Designing a minibinder against a MerR family regulator

The target is a MerR family transcriptional regulator from Flavobacteriia, a member of a well-known family of DNA-binding proteins. The sequence used may be one domain of it.

Target sequence: MKKPTVISIQQFCTHYDIPPSFIESLSDFDIIEIIVDDQKYIDVNQITIIEKMIRLHYDLNVNFEGLDVILNLLSRIENLQNEINSLHNKLDFHNHNLLT

The binder is a two-helix minibinder of 85 residues, and this is where it starts.

Starting design: GEKLEELRELRRRFRRTKNELEDLLKDLVKVIKENSESSGEDSPDVPLLIRLLETDVRRFYPFMMAQFDRLERELEEAERERERQ

Folding the sequences together gives this model.
């Protein structure tokens, strides 16, 4: 059975010098998932999201309700950027076909 | 023809996607400003990428529209020439 790669909340918070209550709050707002076993863990695939939330909260003083909204907006922006790139590639394809 | 209609559909999708992206970027800036405490006069360098995307979209859009206009004219001319032969 394959296990997700995890880091304990204690290890993570020590590394980033943040209180564990910050991680608990992100979970309470459904921004991240906490894996509960013998201790509390986070999947390492969430680290990039948590790093962004740390910067928004501690550097820009965004409250947790704001973090939840901003996360949703960032996801939708990324999807639209990917769609623009795809459309740009399709336009380049049409341009090359006109030359042949 | 079919190629011309595909190009027109791509143009419509690009326009819709660009408008949606602009609206979301404006919403993102608004949410950051509304949910940030004004405790200090810190530099707003953290959302620099957001600002660059806004600037790129404003410059990028007219360029892409001109490319669609050009390709549509070229396809229309090619169809007219084929029909005359």

How does it sit? Helix 1 of the binder runs along a greasy stretch of the target. The binder's L21, L24, L28 and V31 meet the target's I70, L73, I77 and L80, while the binder's R13 forms a salt bridge with the target's E83. At the loop, the binder's S36 hydrogen-bonds to the backbone of the target's L60. Helix 2 covers the far end, where the binder's F60, M64, F68, L71 and L75 reach the target's H88, L91, N95 and L98.

Structures and outcomes alike are computed, not measured, so read every claim about binding as a forecast. Each variant below is compared with the running best, which at first is the starting design.

1. Position 49 of the binder lies near the start of helix 2, and the swap is L49Y. What does a larger, aromatic side chain with a hydroxyl do there?

Result: Predicted affinity is higher, and L49Y is carried forward. The old leucine had no steady contact with the target, whereas Y49 packs against the target's K52. Nearby, the binder's P47 now also touches the target's L56 and L60. The likely reason is size: tyrosine reaches a surface that leucine did not.

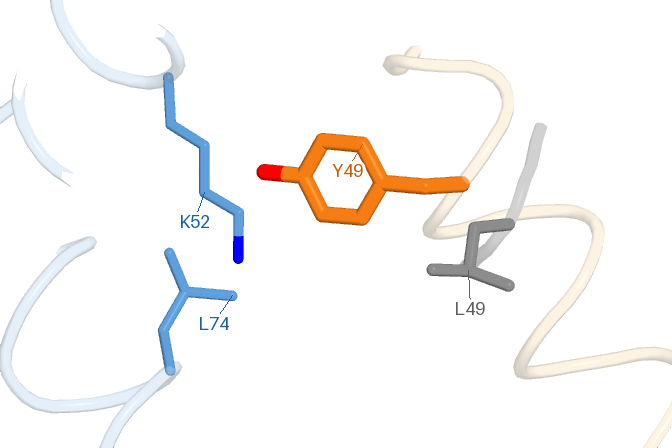
Close-up of L49Y, with the old side chain in gray, the new one in orange and the target's K52 and L74 in blue. Only one of the repeated predictions is pictured each time, with dashes for its possible hydrogen bonds; some don't hold up in repeat predictions, and the text doesn't count them.

2. Three residues further along helix 2, the swap is L52E. Does it matter whether this position is greasy or charged?

Result: The variant outperforms the running best in silico, so L52E joins L49Y. Neither L52 nor E52 makes a steady contact with the target. What changes is next door, where the side chain of the binder's Y49 now hydrogen-bonds to the backbone of the target's K52. How a swap at 52 would bring that about, the contacts do not say.

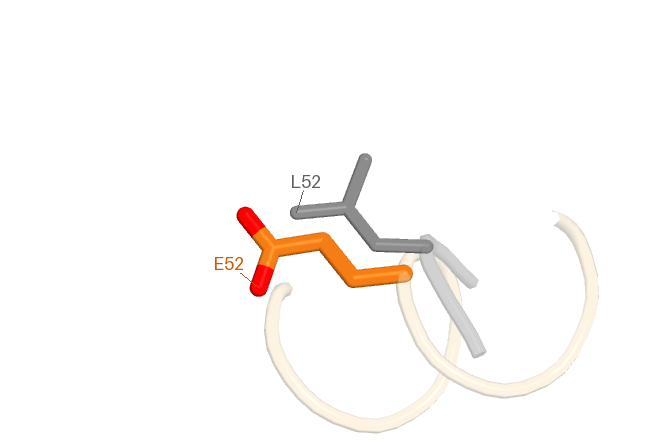
Close-up of L52E, where no target residue is near enough to be drawn.

3. Two swaps come together: L10F, early in helix 1, and E37T, in the loop. Can a bulkier ring at one end go with a smaller, uncharged side chain at the other?

Result: Predicted affinity is lower, and the running best stays. F10 keeps the leucine's contact with the target's K90 and adds H94. T37 keeps the backbone hydrogen bond with the target's L60 but loses E37's packing on N61. The binder's Q67 also lets go of the target's L91. The smaller threonine may explain the loss at N61, but the two swaps cannot be judged apart.

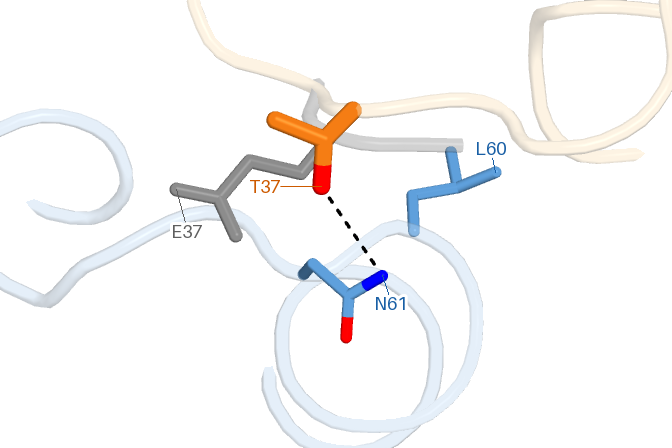
Close-up of E37T beside the target's L60 and N61.

4. Back to position 49, with the swap Y49L on the running best. Now that E52 is in place, is the tyrosine still needed?

Result: The modelled interaction gets much weaker, and Y49 stays. Y49 packed on the target's K52 and hydrogen-bonded to its backbone. The model cannot place the variant dependably, so no new contacts can be read for L49. Leucine has no polar group with which to make that hydrogen bond, which probably contributes.

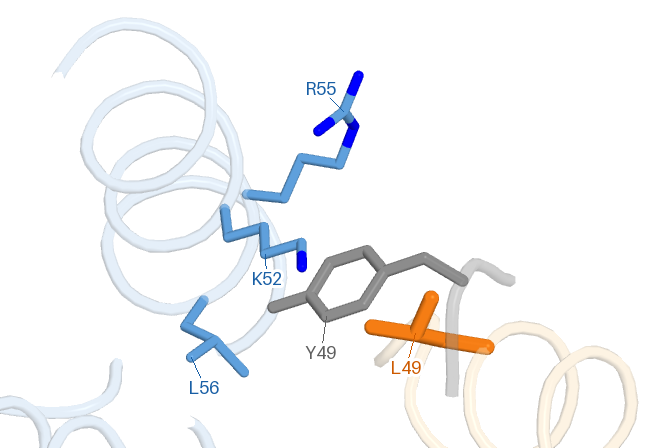
Close-up of Y49L, laid onto the earlier design's pose, near the target's K52, R55 and L56.

5. If polarity is what counts at 49, would glutamine serve? This variant pairs Y49Q with E6D, a shortening by one carbon near the start of helix 1.

Result: It underperforms by a wide margin in silico, and neither swap is kept. Q49 finds no steady contact, so both links to the target's K52 are gone. D6 hardly reaches the target's H94, which E6 packed against. The binder's E37 and P47 lose contacts with the target's L60, N61 and L56 as well. Shorter reach at both positions is a plausible reason, though their shares cannot be separated.

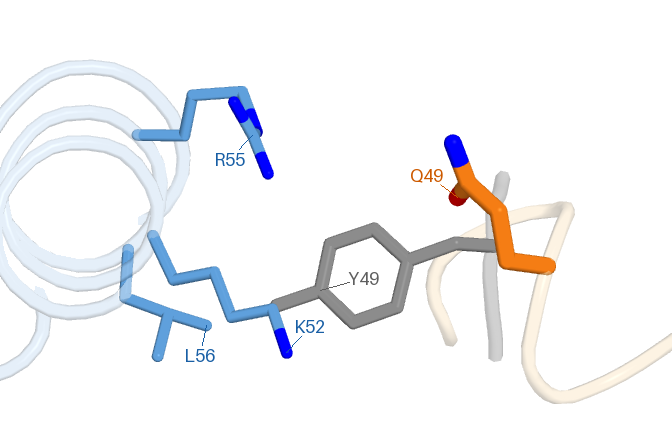
Close-up of Y49Q with the target's K52, R55 and L56.

6. Late in helix 1, the swap is V31M. Does a longer, more flexible greasy side chain do better than a compact one?

Result: Far from it; predicted affinity is much lower, and V31 remains. V31 packed on the target's V69, I70 and L73, while M31 keeps the first two and loses L73. Both side chains are hydrophobic, so the difference is presumably one of shape and size.

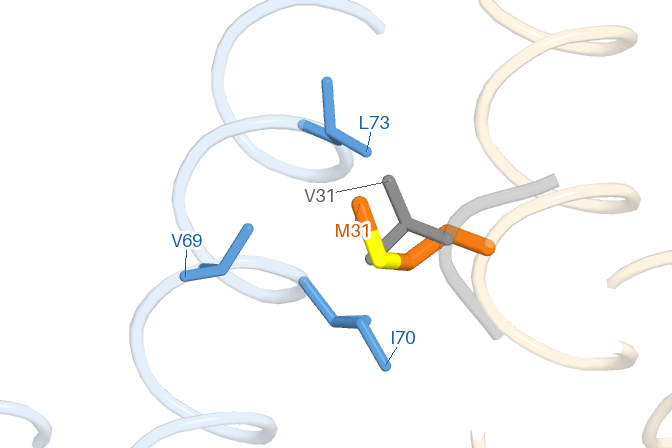
Close-up of V31M against the target's V69, I70 and L73.

7. One turn earlier in helix 1, the swap is L28Y. Can this position take a ring with a hydroxyl?

Result: The modelled interaction gets far weaker, and L28 is retained. This leucine packed among four greasy target residues, I70, L73, L74 and I77. With tyrosine the model settles on no reliable arrangement, so its contacts stay unknown. A bulkier, more polar side chain probably suits such greasy surroundings poorly.

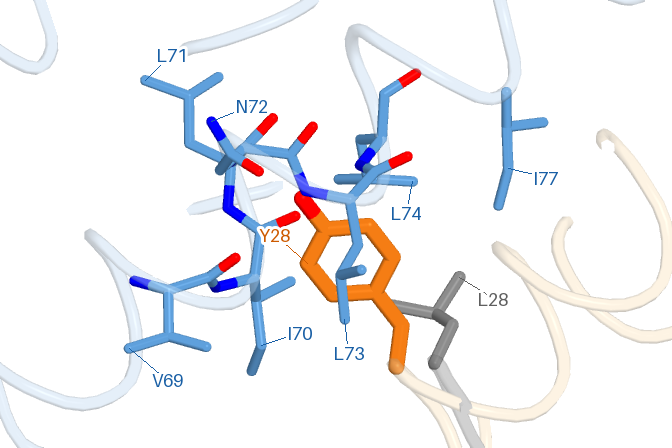
Close-up of L28Y, laid onto the earlier design's pose, among target residues from V69 to L74 and I77.

8. In the first half of helix 1, the swap is T17E. What happens when a small, neutral side chain becomes a long, acidic one?

Result: The variant falls far behind the running best in silico, and T17 stays. Threonine packed on the target's L80, E83 and I84. For glutamate there is no trustworthy placement to compare. Charge offers a likely reason, since the swap puts a second acid close to the target's E83.

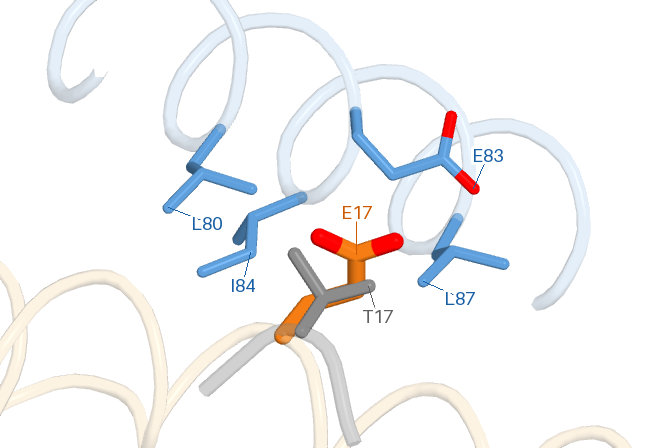
Close-up of T17E, laid onto the earlier design's pose, near the target's L80, E83, I84 and L87.

9. Two swaps again, each to a smaller side chain: E20D in helix 1 and F68L in helix 2. Is there room to trim?

Result: Predicted affinity drops sharply, and both originals are kept. E20 packed on the target's L80, and D20 scarcely reaches it. L68 still meets the target's L91, as F68 did, but the binder's Q67 loses that residue. A new contact between the binder's L7 and the target's H94 does not make up for this. Lost reach may be the cause, though the pair leaves open which swap costs more.

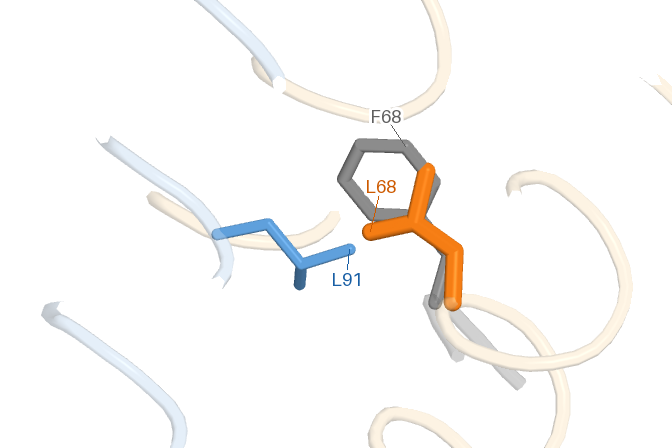
Close-up of F68L at the target's L91.

10. Now two tyrosines together: R13Y in helix 1 and E74Y towards the end of helix 2. Can aromatic rings stand in for charged side chains?

Result: The variant underperforms, so R13 and E74 stay. Y13 still packs on the target's L87 and hydrogen-bonds to E83, but R13's salt bridge with E83 is gone. Y74 extends E74's contact with the target's L98 to L91 and N95. The binder's Y49 gains the target's L56 and L60, while its L10 loses K90. Losing the charge pair may outweigh the gains, but with two swaps that remains a guess.

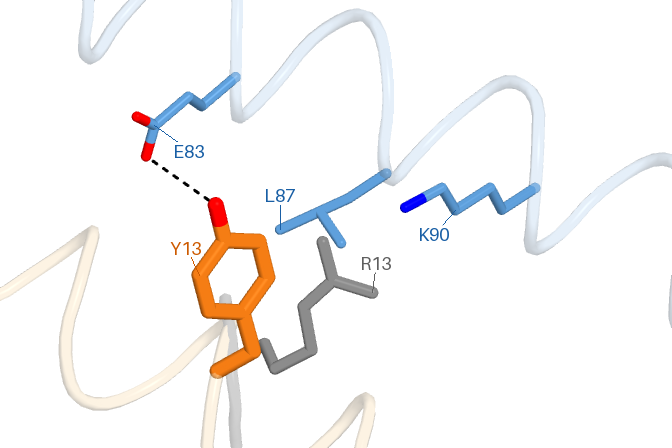
Close-up of R13Y with the target's E83, L87 and K90.

11. Midway along helix 1 comes L21W, together with F68L in helix 2. Does a much larger ring at 21 pay for a smaller side chain at 68?

Result: Predicted affinity is lower, and neither swap is adopted. L21 packed on the target's I77 and L80; W21 holds I77, trades L80 for Q81 and I84, and so sits differently. L68 keeps F68's contact with the target's L91, and the binder's L7 gains H94. Tryptophan's bulk may be what displaces the contact with L80, but the joint result cannot be divided.

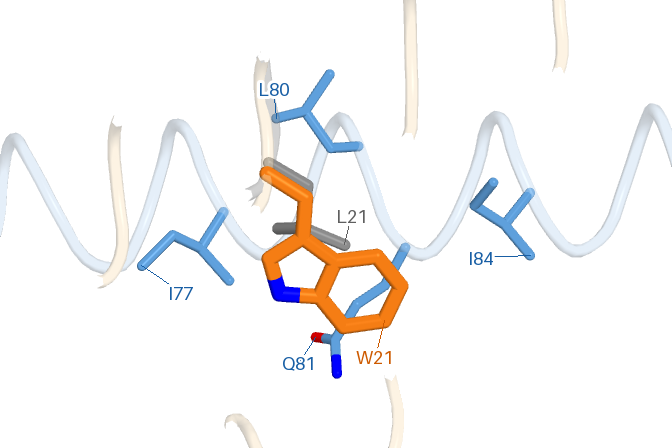
Close-up of L21W with the target's I77, L80, Q81 and I84.

12. At the end of helix 1, just before the loop, the swap is N35I. Would a greasy side chain find more to hold than a polar one?

Result: It does find more, yet the modelled interaction gets much weaker, and N35 stays. N35 packed on the target's G66, whereas I35 touches V62 and I70. Elsewhere the binder's F14 loses the target's L87, V31 loses I70, and E37 loses its backbone hydrogen bond with L60. Perhaps the bulkier, branched side chain disturbs its surroundings.

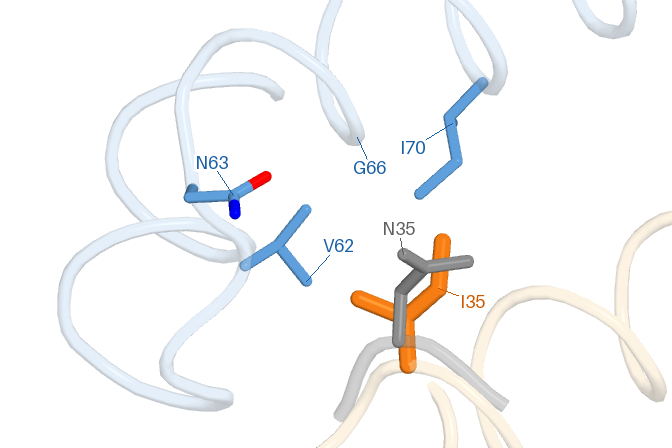
Close-up of N35I with the target's V62, N63, G66 and I70.

13. Position 10 returns with an acid, L10D, alongside E81R near the far end of helix 2. What does a negative charge do where leucine and phenylalanine have been tried?

Result: The variant outperforms the running best, and both swaps are carried forward with L49Y and L52E. L10 only packed on the target's K90. D10 forms a salt bridge with K90, hydrogen-bonds to H94 and touches L87. R81, like E81, has no steady contact. Opposite charges meeting at K90 are the likely reason, although E81R has not been tested alone.

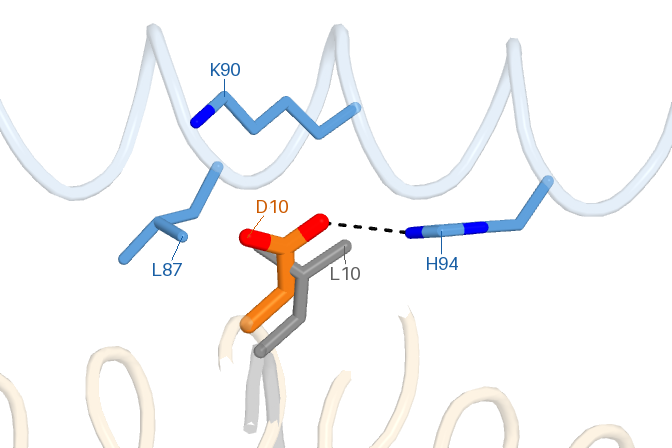
Close-up of L10D with the target's L87, K90 and H94.

14. Two trims follow: V46A in the loop and L71V in helix 2. How much do a few carbons matter?

Result: Predicted affinity is lower, and the running best is unchanged. Position 46 has no steady contact before or after. L71 packed on the target's N95 and L98, and V71 keeps only L98. The binder's D10 also loses its hydrogen bond to the target's H94. Valine's shorter side chain fits the loss at N95, but V46A may have contributed to the outcome.

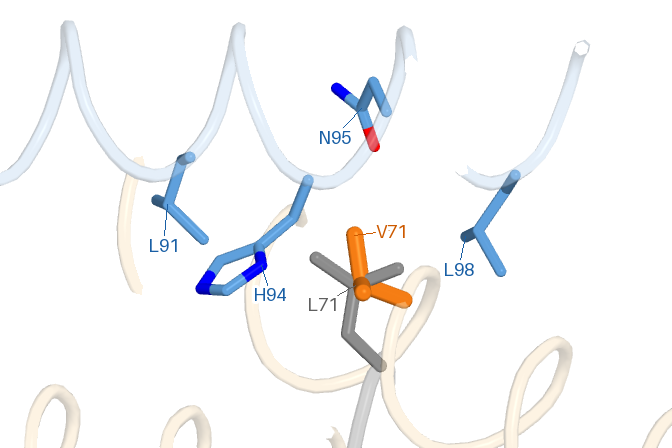
Close-up of L71V near the target's L91, H94, N95 and L98.

15. Position 49 once more, with the swap Y49M. Could a long, flexible, greasy side chain replace the ring?

Result: The variant underperforms, and Y49 holds its place. M49 has no steady contact, so the packing on the target's K52 and the hydrogen bond to its backbone both vanish. The binder's R70 loses its hydrogen bond to the target's N95, while E6 gains a salt bridge with K90. Methionine lacks tyrosine's hydroxyl, a probable part of the cost.

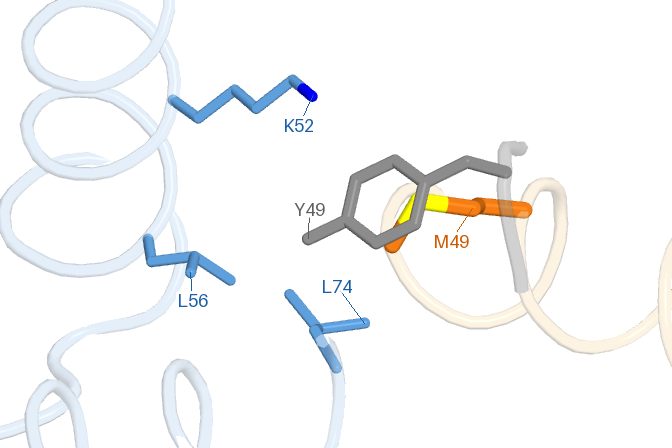
Close-up of Y49M with the target's K52, L56 and L74.

16. L71V comes back with a different partner, Q67H, one turn earlier in helix 2. Does the company a swap keeps change its result?

Result: Predicted affinity is essentially level with the running best, which therefore stays. H67 packs on the target's L91, which Q67 only grazed, and V71 moves from N95 and L98 to L91. The binder's E6 gains a salt bridge with K90, but L7, D10 and R70 lose contacts with H94 and N95. Gains and losses may roughly cancel.

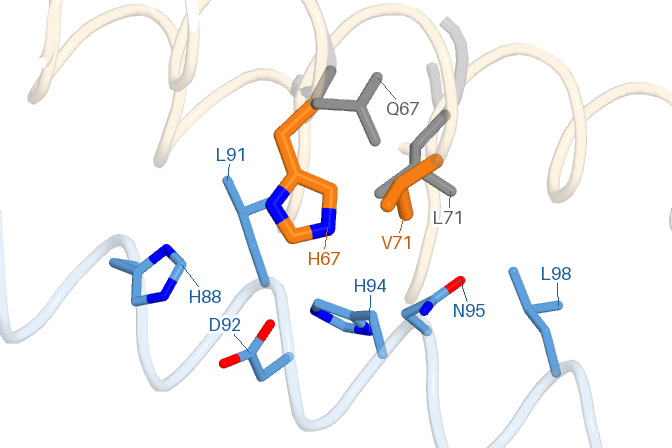
Close-up of Q67H and L71V with the target's H88, L91, D92, H94, N95 and L98.

17. Two helix 1 swaps come next: E20Q, which removes a charge but keeps the length, and L25F, which adds a ring. Are these gentle changes?

Result: Not in silico, where the variant falls far behind and neither swap is kept. Q20 packs on the target's L80 more firmly than E20 did, and F25 grazes I77 just as L25 did. The one listed loss is the binder's E74 letting go of the target's L98. These contacts do not explain so large a drop.

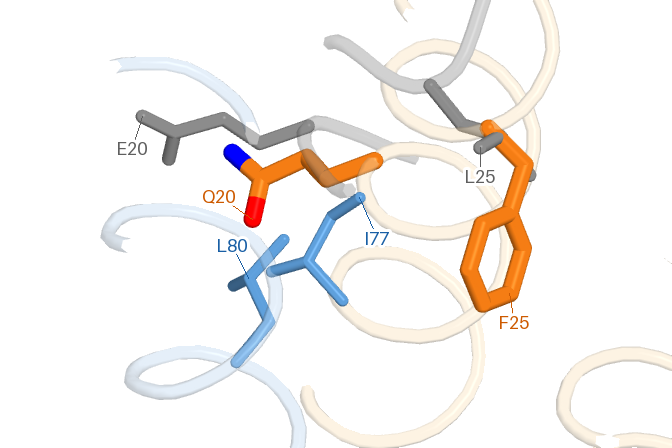
Close-up of E20Q and L25F near the target's I77 and L80.

18. The last pair is F14P, within helix 1, and E37V, in the loop. What do a rigid proline and a greasy valine do here?

Result: The modelled interaction gets much weaker, and F14 and E37 stay. F14 packed on the target's I84 and L87; E37 packed on N61 and shared a backbone hydrogen bond with L60. The model offers no dependable pose for either replacement. Proline commonly disrupts helices and lacks phenylalanine's ring, a likely reason, though E37V may also play a part.

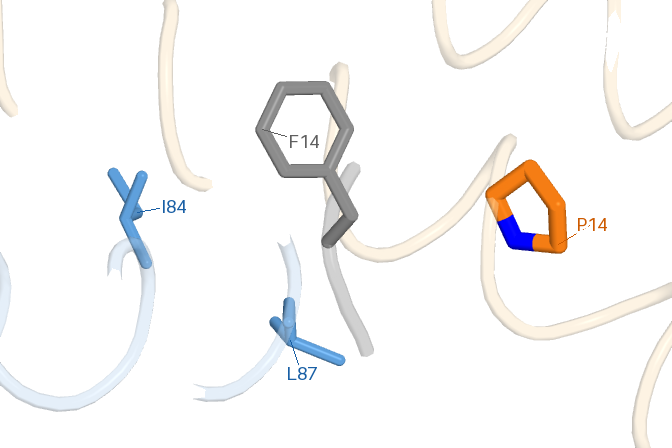
Close-up of F14P, laid onto the earlier design's pose, near the target's I84 and L87.

The overall best is the variant from the thirteenth question, which carries L10D, L49Y, L52E and E81R. Its predicted affinity is far higher than that of the starting design, and its modelled interface is confident.

Final design: GEKLEELREDRRRFRRTKNELEDLLKDLVKVIKENSESSGEDSPDVPLYIRELETDVRRFYPFMMAQFDRLERELEEAERRRERQ

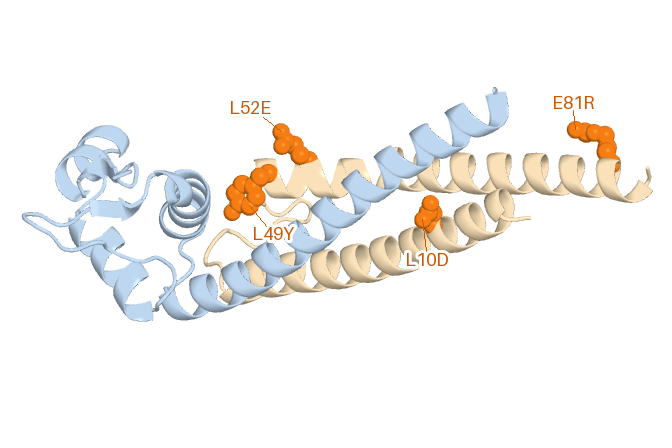
The whole final complex, with the target in pale blue, the binder in pale orange and the side chains that differ from the start as orange spheres.

What, then, does this target want from a binder? The predictions favor a compact greasy ridge on helix 1. L28 and V31 face the target's I70 and L73, and the single swaps to tyrosine and methionine there cost a great deal. L21 and F14 belong to the same ridge, though their replacements were tested only in pairs.

Charge should be matched. The target's E83 sits well with the binder's R13, and an acid at 17 is best avoided. The target's K90 appears to welcome an acid at 10, with the caution that L10D arrived together with E81R.

At 49, tyrosine is favored for both its packing on the target's K52 and its hydrogen bond to the backbone there. Leucine and methionine each do worse alone, as does glutamine alongside E6D. At 35, the polar asparagine beside the target's G66 is preferred to a bulky isoleucine.

Other positions call for more care. Every variant that changes E20, E37 or F68 loses ground, but always with a second swap, so keeping them is prudent rather than proven. L71V is level in one pairing and worse in another, which leaves it unsettled. And a new contact is no guarantee: several variants gain some and still fall behind in the predictions.